User: What surface does this minibinder cover on its target, a DUF4326 domain-containing protein from Chelatococcus?

Target: MPLPRRHQRSRAKGARLPEGVVYVGRPSKWGSPFDIRSPAVTAMLNHAIERTKEQYRSAPRQWRRRMPRTAKNRQWAAKELYRSWLLGTLHELPEPIRAALPAQLPVPPSIEEMAAELGGREIACWCAVDAPCHGDVLRLGAKAGRLAITINSPPPDIYGVTPSDLKERLPPMFLGR

Starting binder: MTFEEEREAFEELLRAFRRFRVLGYSEEELKREKEYILENYSPRIASFVKDLSLDDFNTFLSLMGKGL

Backbone model:
């Protein structure tokens, strides 16, 4: 089941989104609270750069410091903050990043809300289609919410027939750890 | 297996994933877990993860497990 597409919204005067496409940028409820140029995004990018340096301290020269300060990597950092905000894990981030977070953040949307309003629908924001974007996390959250509905909604029971395919499954190796 | 049994098995998988998430997953571990789901869960469930990259799979399951 592929993810619905993400579109880059046109800046042309009079441009409109195609029917059924949901705008997920600010100031909509789906907008990221993490401005691309904010201290939090800068701190996240700085942390990733330092972690990359540590990881490759002894590496061959051709691989050292391959986390440059590009616009794409800044967009990646903003997306990762958005991901952590949706997950409720901002408090688990390294202290320099936590210290740079906005003083007040709204309550993140739930995967149930994402499924109800975004599920199966294409989305749009200002980001280039090939750039990291919070919209890519939203698409995954909507898909997660759809699975949550599916796993909790029994399939139609016709003449006592039930799904039999789980009978052949062994516990995942997760459960043995 | 009944609907309730499938639901319970998946919830237990998510709890294990969330606990294991605190320790961090290697790329190899994520690949093994994704392959396990594809091979052992019903097509109705497995279809949700089939087309996901490993990074997207990690994010997807993490979002699923948030409420547990």
């Amino acid at each position: 089941m592929p993810l619905p597409r993400r579109h880059q919204r046109s800046r042309a005067k009079g441009a409109r989104l195609p029917e059924g496409v949901v705008y997920v940028g600010r100031p909509s409820k789906w907008g990221s609270p993490f401005d691309i140029r904010s201290p939090a995004v800068t701190a996240m990018l700085n942390h990733a750069i330092e972690r990359t340096k540590e990881q490759y301290r002894s590496a061959p020269r051709q691989w050292r410091r391959r986390m440059p300060r590009t616009a794409k990597n800044r967009q990646w950092a903003a997306k990762e903050l958005y991901r952590s905000w949706l997950l409720g894990t901002l408090h688990e981030l390294p202290e320099p990043i936590r210290a740079a977070l906005p003083a007040q953040l709204p309550v993140p949307p739930s995967i149930e809300e994402m499924a109800a309003e975004l599920g199966g629908r294409e989305i749009a924001c200002w980001c280039a289609v090939d750039a990291p974007c919070h919209g890519d996390v939203l698409r995954l959250g909507a898909k997660a919410g759809r699975l949550a509905i599916t796993i909790n909604s029994p399939p139609p029971d016709i003449y006592g027939v039930t799904p039999s395919d789980l009978k052949e499954r062994l516990p995942p190796m997760f459960l043995g750890r | 297996m009944t609907f309730e049994e499938e639901r319970e098995a998946f919830e237990e998988l998510l709890r294990a994933f969330r606990r294991f998430r605190v320790l961090g997953y290697s790329e190899e571990e994520l690949k093994r877990e994704k392959e396990y789901i594809l091979e052992n869960y019903s097509p109705r469930i497995a279809s949700f993860v089939k087309d996901l990259s490993l990074d997207d799979f990690n994010t997807f399951l993490s979002l699923m497990g948030k409420g547990l």

Advisor: The 68-residue binder covers a largely hydrophobic face formed by two target helices, along with a proline-rich loop and the target's N-terminus. All structures and binding effects here are computed predictions, not measurements.

User: With the starting binder as the template, what does Phe17Tyr+Tyr25Asp do?

Advisor: The pair is predicted to be severely damaging. Neither position touches the target steadily, before or after, but the binder shifts and its Phe3 loses target Ile151, Asn152 and Pro154. Local contacts don't explain why.

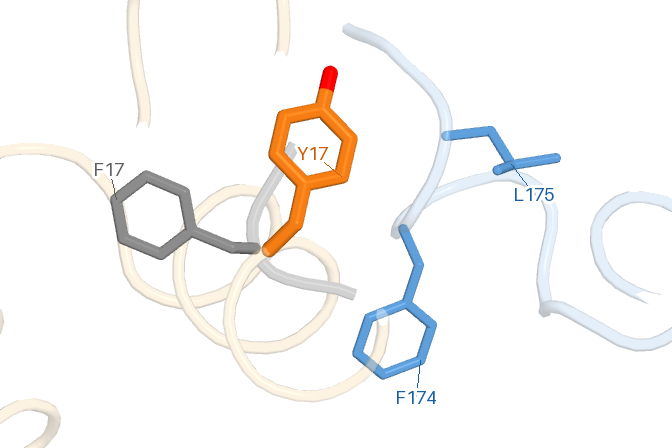
Phe17Tyr is shown with the old binder laid onto the new pose, the old side chain gray, the new one orange, and target Phe174 and Leu175 blue. Here and below, any dashes link polar atoms that lie close in one sampled model; the description keeps to bonds found in a majority of the models.

User: What about Ser42Glu+Asn58Tyr?

Advisor: Together they are expected to reduce affinity. Glu42, in a binder loop, gains target Val161, and Tyr58 packs against target Arg83 and Met173 where asparagine only grazed Arg83. The binder sits differently, however, so these contacts don't simply add to the old ones.

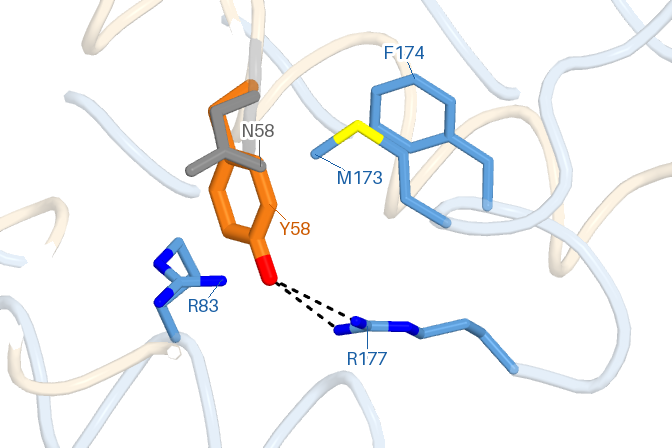
Asn58Tyr is shown with target Arg83, Met173, Phe174 and Arg177.

User: And Met64Ile, in the binder's fourth helix?

Advisor: It is predicted to destabilize the complex. Methionine reaches target Ala144, Leu147 and Ala148, whereas isoleucine misses Ala148, and the binder shifts. A long, flexible side chain probably fits this surface better than a branched one.

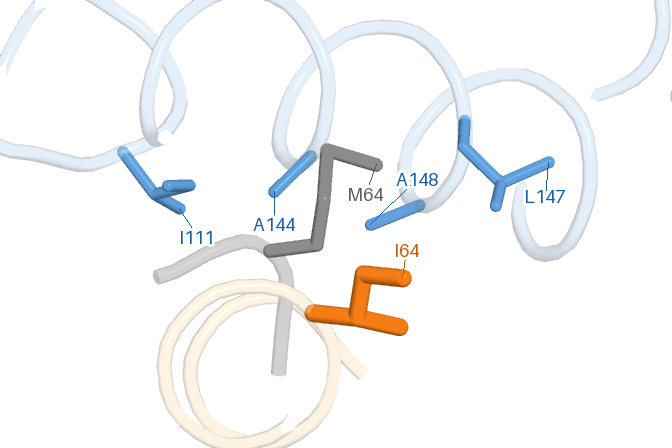
Met64Ile is shown with target Ala144, Leu147 and Ala148.

User: How does Arg21Trp fare?

Advisor: It is predicted to be tolerated, with no clear gain, so the template stays. Arginine has no steady partner, while tryptophan meets target Met44, His47, Glu80 and Pro94. The binder shifts and its Ile45 loses target Ile151, perhaps offsetting the new packing.

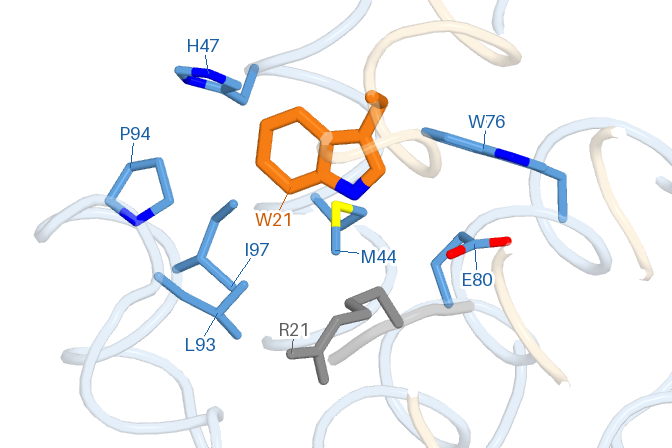
Arg21Trp is shown with target Met44, His47, Glu80 and Pro94, with the old binder laid onto the new pose.

User: What happens with Leu63Glu?

Advisor: Affinity is expected to fall sharply. Leucine, in the fourth helix, nestles against target Leu86, Leu87 and Leu140. Burying a charge among these leucines is probably costly, though the variant cannot be placed reliably and its contacts are unknown.

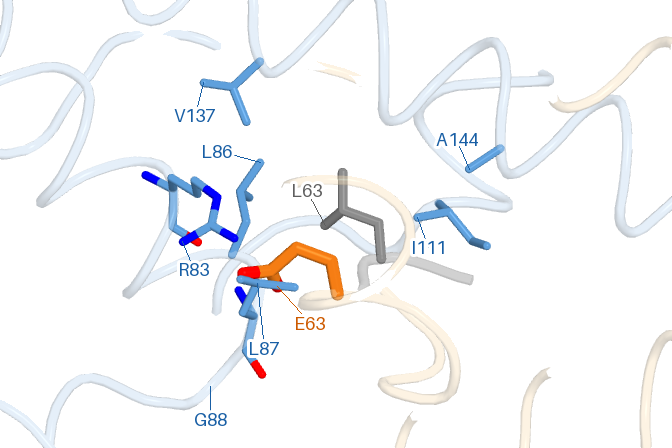
Leu63Glu is shown with target Arg83, Leu86 and Leu87, with the variant laid onto the earlier pose.

User: What does Glu33Met+Phe48Gln do?

Advisor: This pair is predicted to be advantageous and becomes the template. In the second helix, Met33 packs against target Met173 and Phe174, where glutamate had no steady partner. In the third, Gln48 gives up much of the ring's packing but keeps target Leu147 and adds a hydrogen bond to target Lys143. The binder shifts, and its Glu12 forms a salt bridge with target Arg169. Neither substitution can be credited alone.

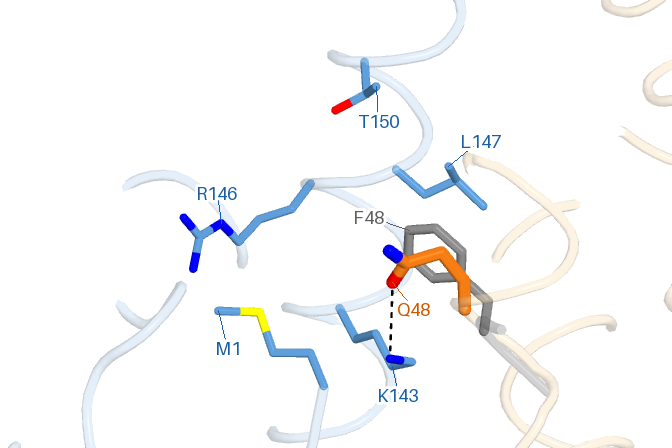
Phe48Gln is shown with target Lys143, Arg146, Leu147 and Thr150.

User: On that template, what about Glu12Leu?

Advisor: It is predicted to destabilize the complex greatly. Leucine still touches target Leu170 but cannot pair with target Arg169, which suggests that the negative charge matters at this first-helix position.

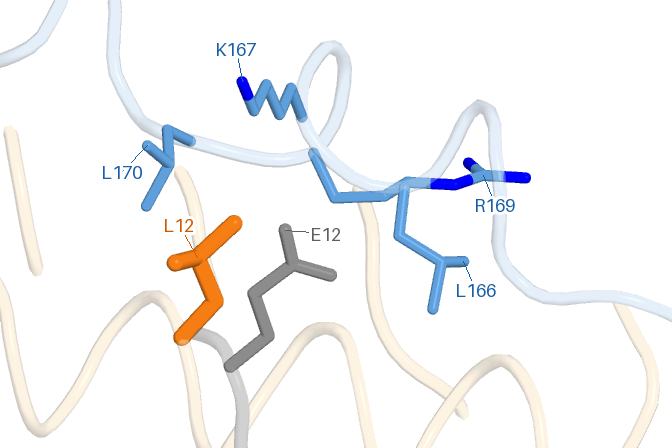
Glu12Leu is shown with target Arg169 and Leu170.

User: And Phe3Thr+Ile45Met?

Advisor: A large reduction in affinity is expected. Phe3 rests on target Ile151, Pro154 and Pro155, while threonine holds nothing steadily. Binder position 45 trades target Ile151 for Leu147 as the pose shifts. Both substitutions abandon Ile151, so either could contribute.

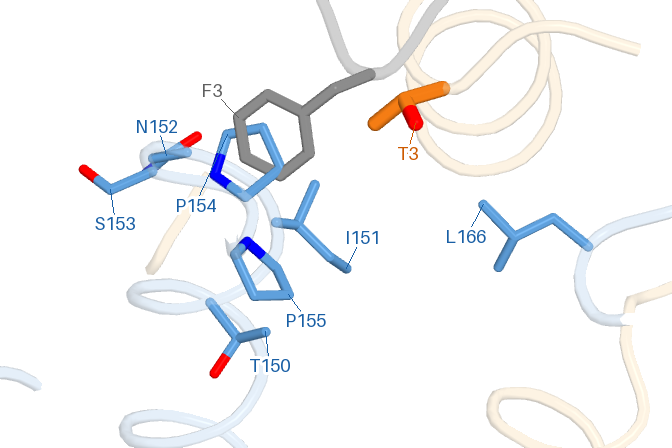
Phe3Thr is shown with target Ile151, Pro154 and Pro155.

User: How about Met1Tyr+Arg44Gln?

Advisor: The combination is predicted to be highly damaging. The binder's Met1 makes backbone hydrogen bonds to target Thr162 and Asp165 and packs against Leu166, all lost with tyrosine. Gln44 only brushes target Thr150, which arginine packs against. The binder shifts, and the two effects can't be separated.

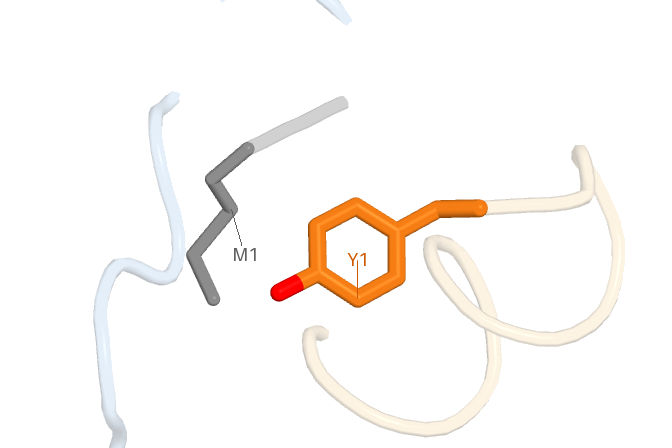
Met1Tyr is shown with the old binder laid onto the new pose and no target residue close enough to draw.

User: What does Phe3Gln do?

Advisor: It is expected to reduce affinity substantially. Like threonine, glutamine loses target Ile151, Pro154 and Pro155, and the binder moves. With only one substitution in this round, the likely lesson is that the proline-rich patch needs a large nonpolar partner.

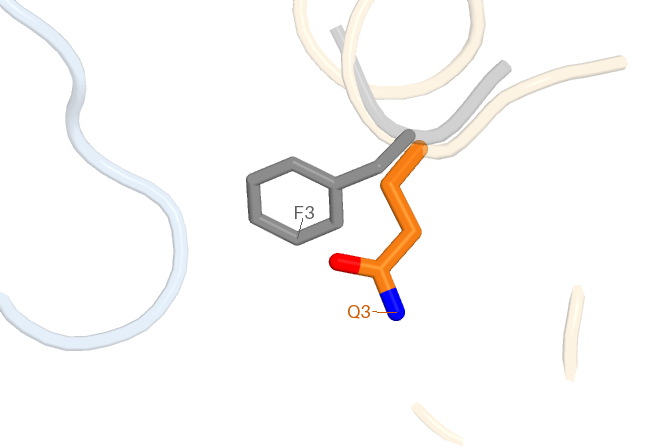
Phe3Gln is shown with the old binder laid onto the new pose and no target residue within drawing range.

User: And Leu13Met?

Advisor: The complex is predicted to be strongly destabilized. Leucine sits against target Pro171, but methionine merely skims target Leu170. The binder shifts and its Glu12 loses the salt bridge, so shape seems to matter beyond hydrophobicity.

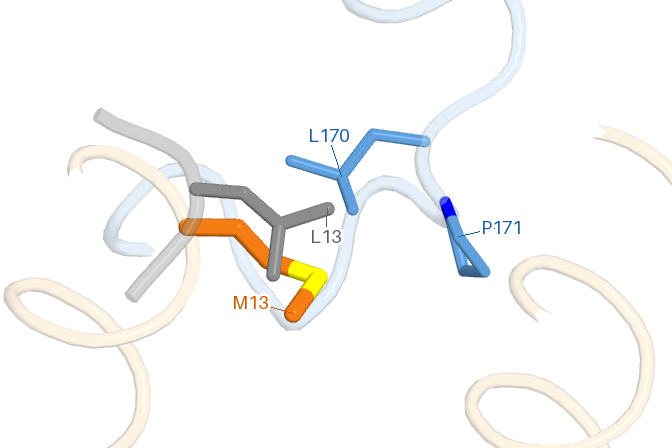
Leu13Met is shown with target Leu170 and Pro171.

User: What about Phe60Val?

Advisor: It is expected to enhance affinity and is carried into the template. Valine keeps target Lys143 and Ala144 and exchanges Leu147 for Leu140. Binder Arg44 regains a hydrogen bond to the backbone of target Thr150, though binder Gln48 loses its added bond to Lys143. The smaller side chain may let the fourth helix settle more comfortably.

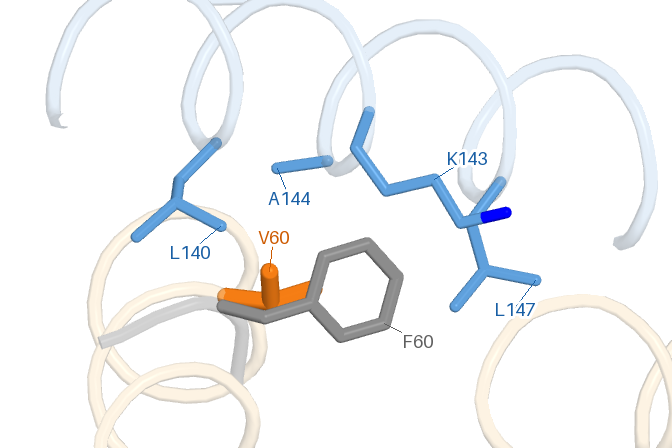
Phe60Val is shown with target Leu140, Lys143, Ala144 and Leu147.

User: How does Ala9Phe+Tyr25Phe compare with that template?

Advisor: It is predicted to be tolerated without improvement, and is not kept. Ala9 only grazes target Leu166 and Arg169, while Tyr25 now packs against target Met173 and Phe174. Neither new phenylalanine finds a steady partner, suggesting that those contacts are dispensable.

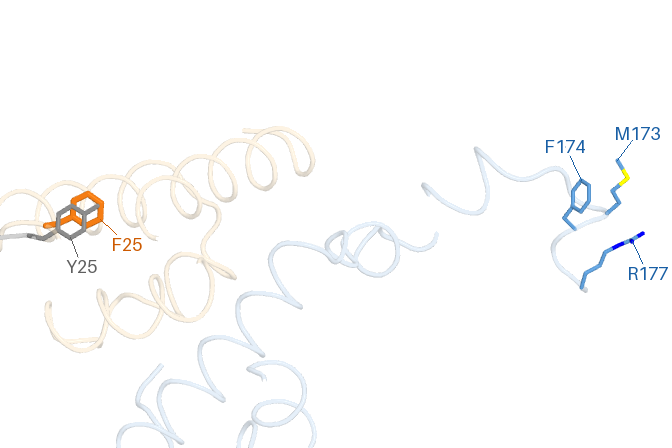
Tyr25Phe is shown with target Met173, Phe174 and Arg177.

User: What about Glu12Leu+Lys66Glu?

Advisor: Heavy damage is predicted. The salt bridge to target Arg169 disappears, and Glu66 keeps target Leu87 but loses lysine's hydrogen bond to the Leu86 backbone. Glu12Leu alone is very costly on the previous template, so Lys66Glu's share is unclear.

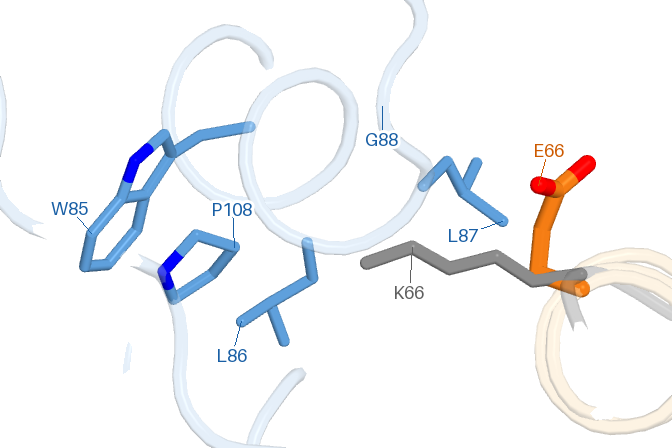
Lys66Glu is shown with target Leu86 and Leu87.

User: And Phe20Tyr+Ser42His?

Advisor: Affinity is expected to stay about level, leaving the template unchanged. Tyr20 keeps target Phe174 and Arg177 and adds a hydrogen bond to the latter's backbone. Binder position 42 moves from target Thr162 to hydrogen-bond with Ser164, but the binder's Met1 loses its own bond there, so gains and losses may cancel.

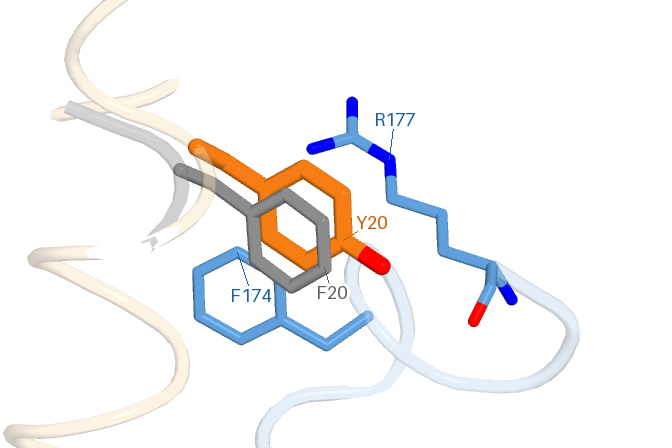
Phe20Tyr is shown with target Phe174 and Arg177.

User: What does Asn40Val do?

Advisor: It is predicted to be damaging. Asparagine, in the second helix, touches target Leu166, and valine does not. Binder Phe20 also loses target Phe174 and Arg177. Valine's branching may suit this helical position poorly.

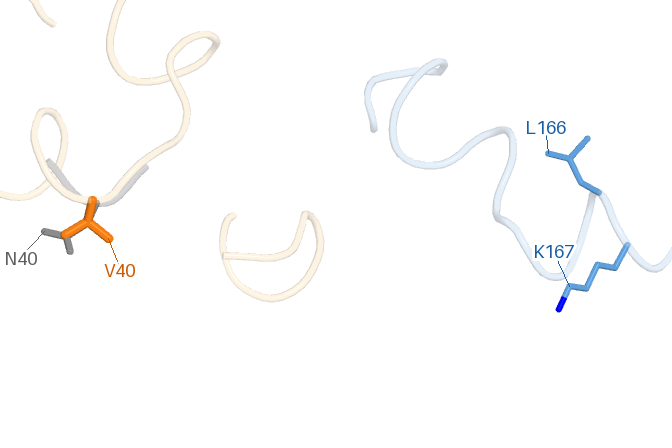
Asn40Val is shown with target Leu166 and Lys167.

User: How about Arg44Ser+Val60Phe?

Advisor: These are predicted to destabilize the complex severely. Serine loses arginine's hydrogen bond to target Thr150 and its packing against Pro155, while the restored Phe60 misses target Leu140. The binder shifts. Valine's earlier advantage implicates position 60, but Arg44Ser may add to the cost.

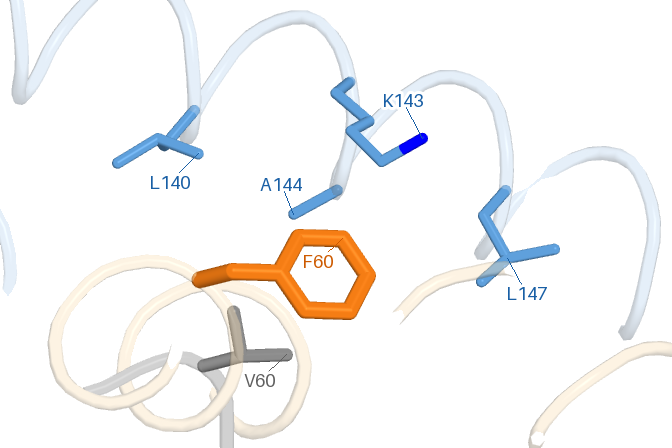
Val60Phe is shown with target Leu140, Lys143, Ala144 and Leu147.

User: And Phe10Asn?

Advisor: A steep drop in affinity is expected. Phenylalanine, in the first helix, covers target Ile151, whereas asparagine hydrogen-bonds to target Asn73 in a shifted pose. That polar contact apparently cannot replace the hydrophobic packing.

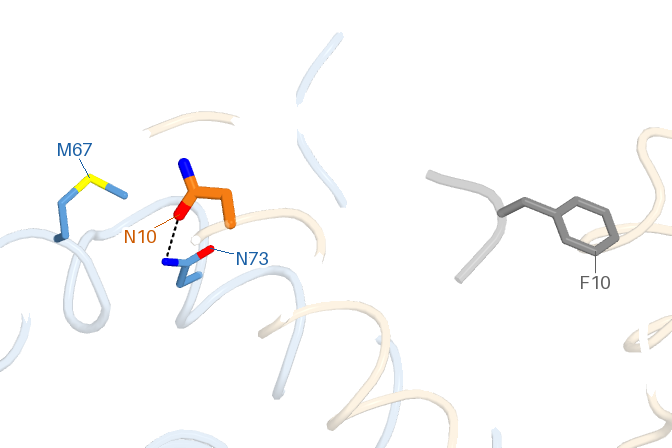
Phe10Asn is shown with target Met67 and Asn73, with the old binder laid onto the new pose.

User: Which design is best overall, and what does this target want?

Advisor: The template carrying Glu33Met+Phe48Gln+Phe60Val is best. It is predicted to bind far better than the starting design, with a confidently modelled interface.

Final binder: MTFEEEREAFEELLRAFRRFRVLGYSEEELKRMKEYILENYSPRIASQVKDLSLDDFNTVLSLMGKGL

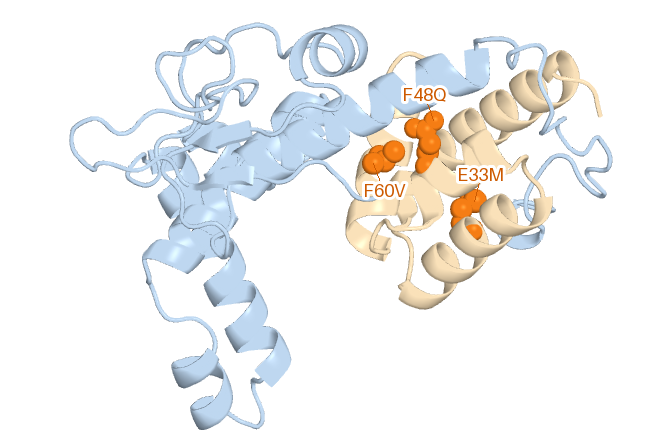
The final complex is shown with the target pale blue, the binder pale orange and the substituted side chains as orange spheres.

The predictions favor hydrophobic binder side chains of particular shapes: aromatic Phe3 and Phe10 on the target's Ile151 and proline-rich loop, and Leu13 on target Pro171. Along the target helices, they favor a small Val60 and a flexible Met64 near Ala144, with Leu63 against Leu86 and Leu87.

They also favor the binder's acidic Glu12 opposite target Arg169, and Asn40 beside target Leu166. Binder Met33, on target Met173 and Phe174, and polar Gln48, near target Lys143 and Thr150, are supported as a pair. Binder Met1 and Arg44 look worth keeping, though neither is tested alone.

The predictions argue against polar residues at binder positions 3 and 10, a negative charge at 63, removing the charge at 12, and a bulky ring at 60. Even mild swaps at 13 and 64 are disfavored, and new contacts elsewhere offer little when they displace established ones.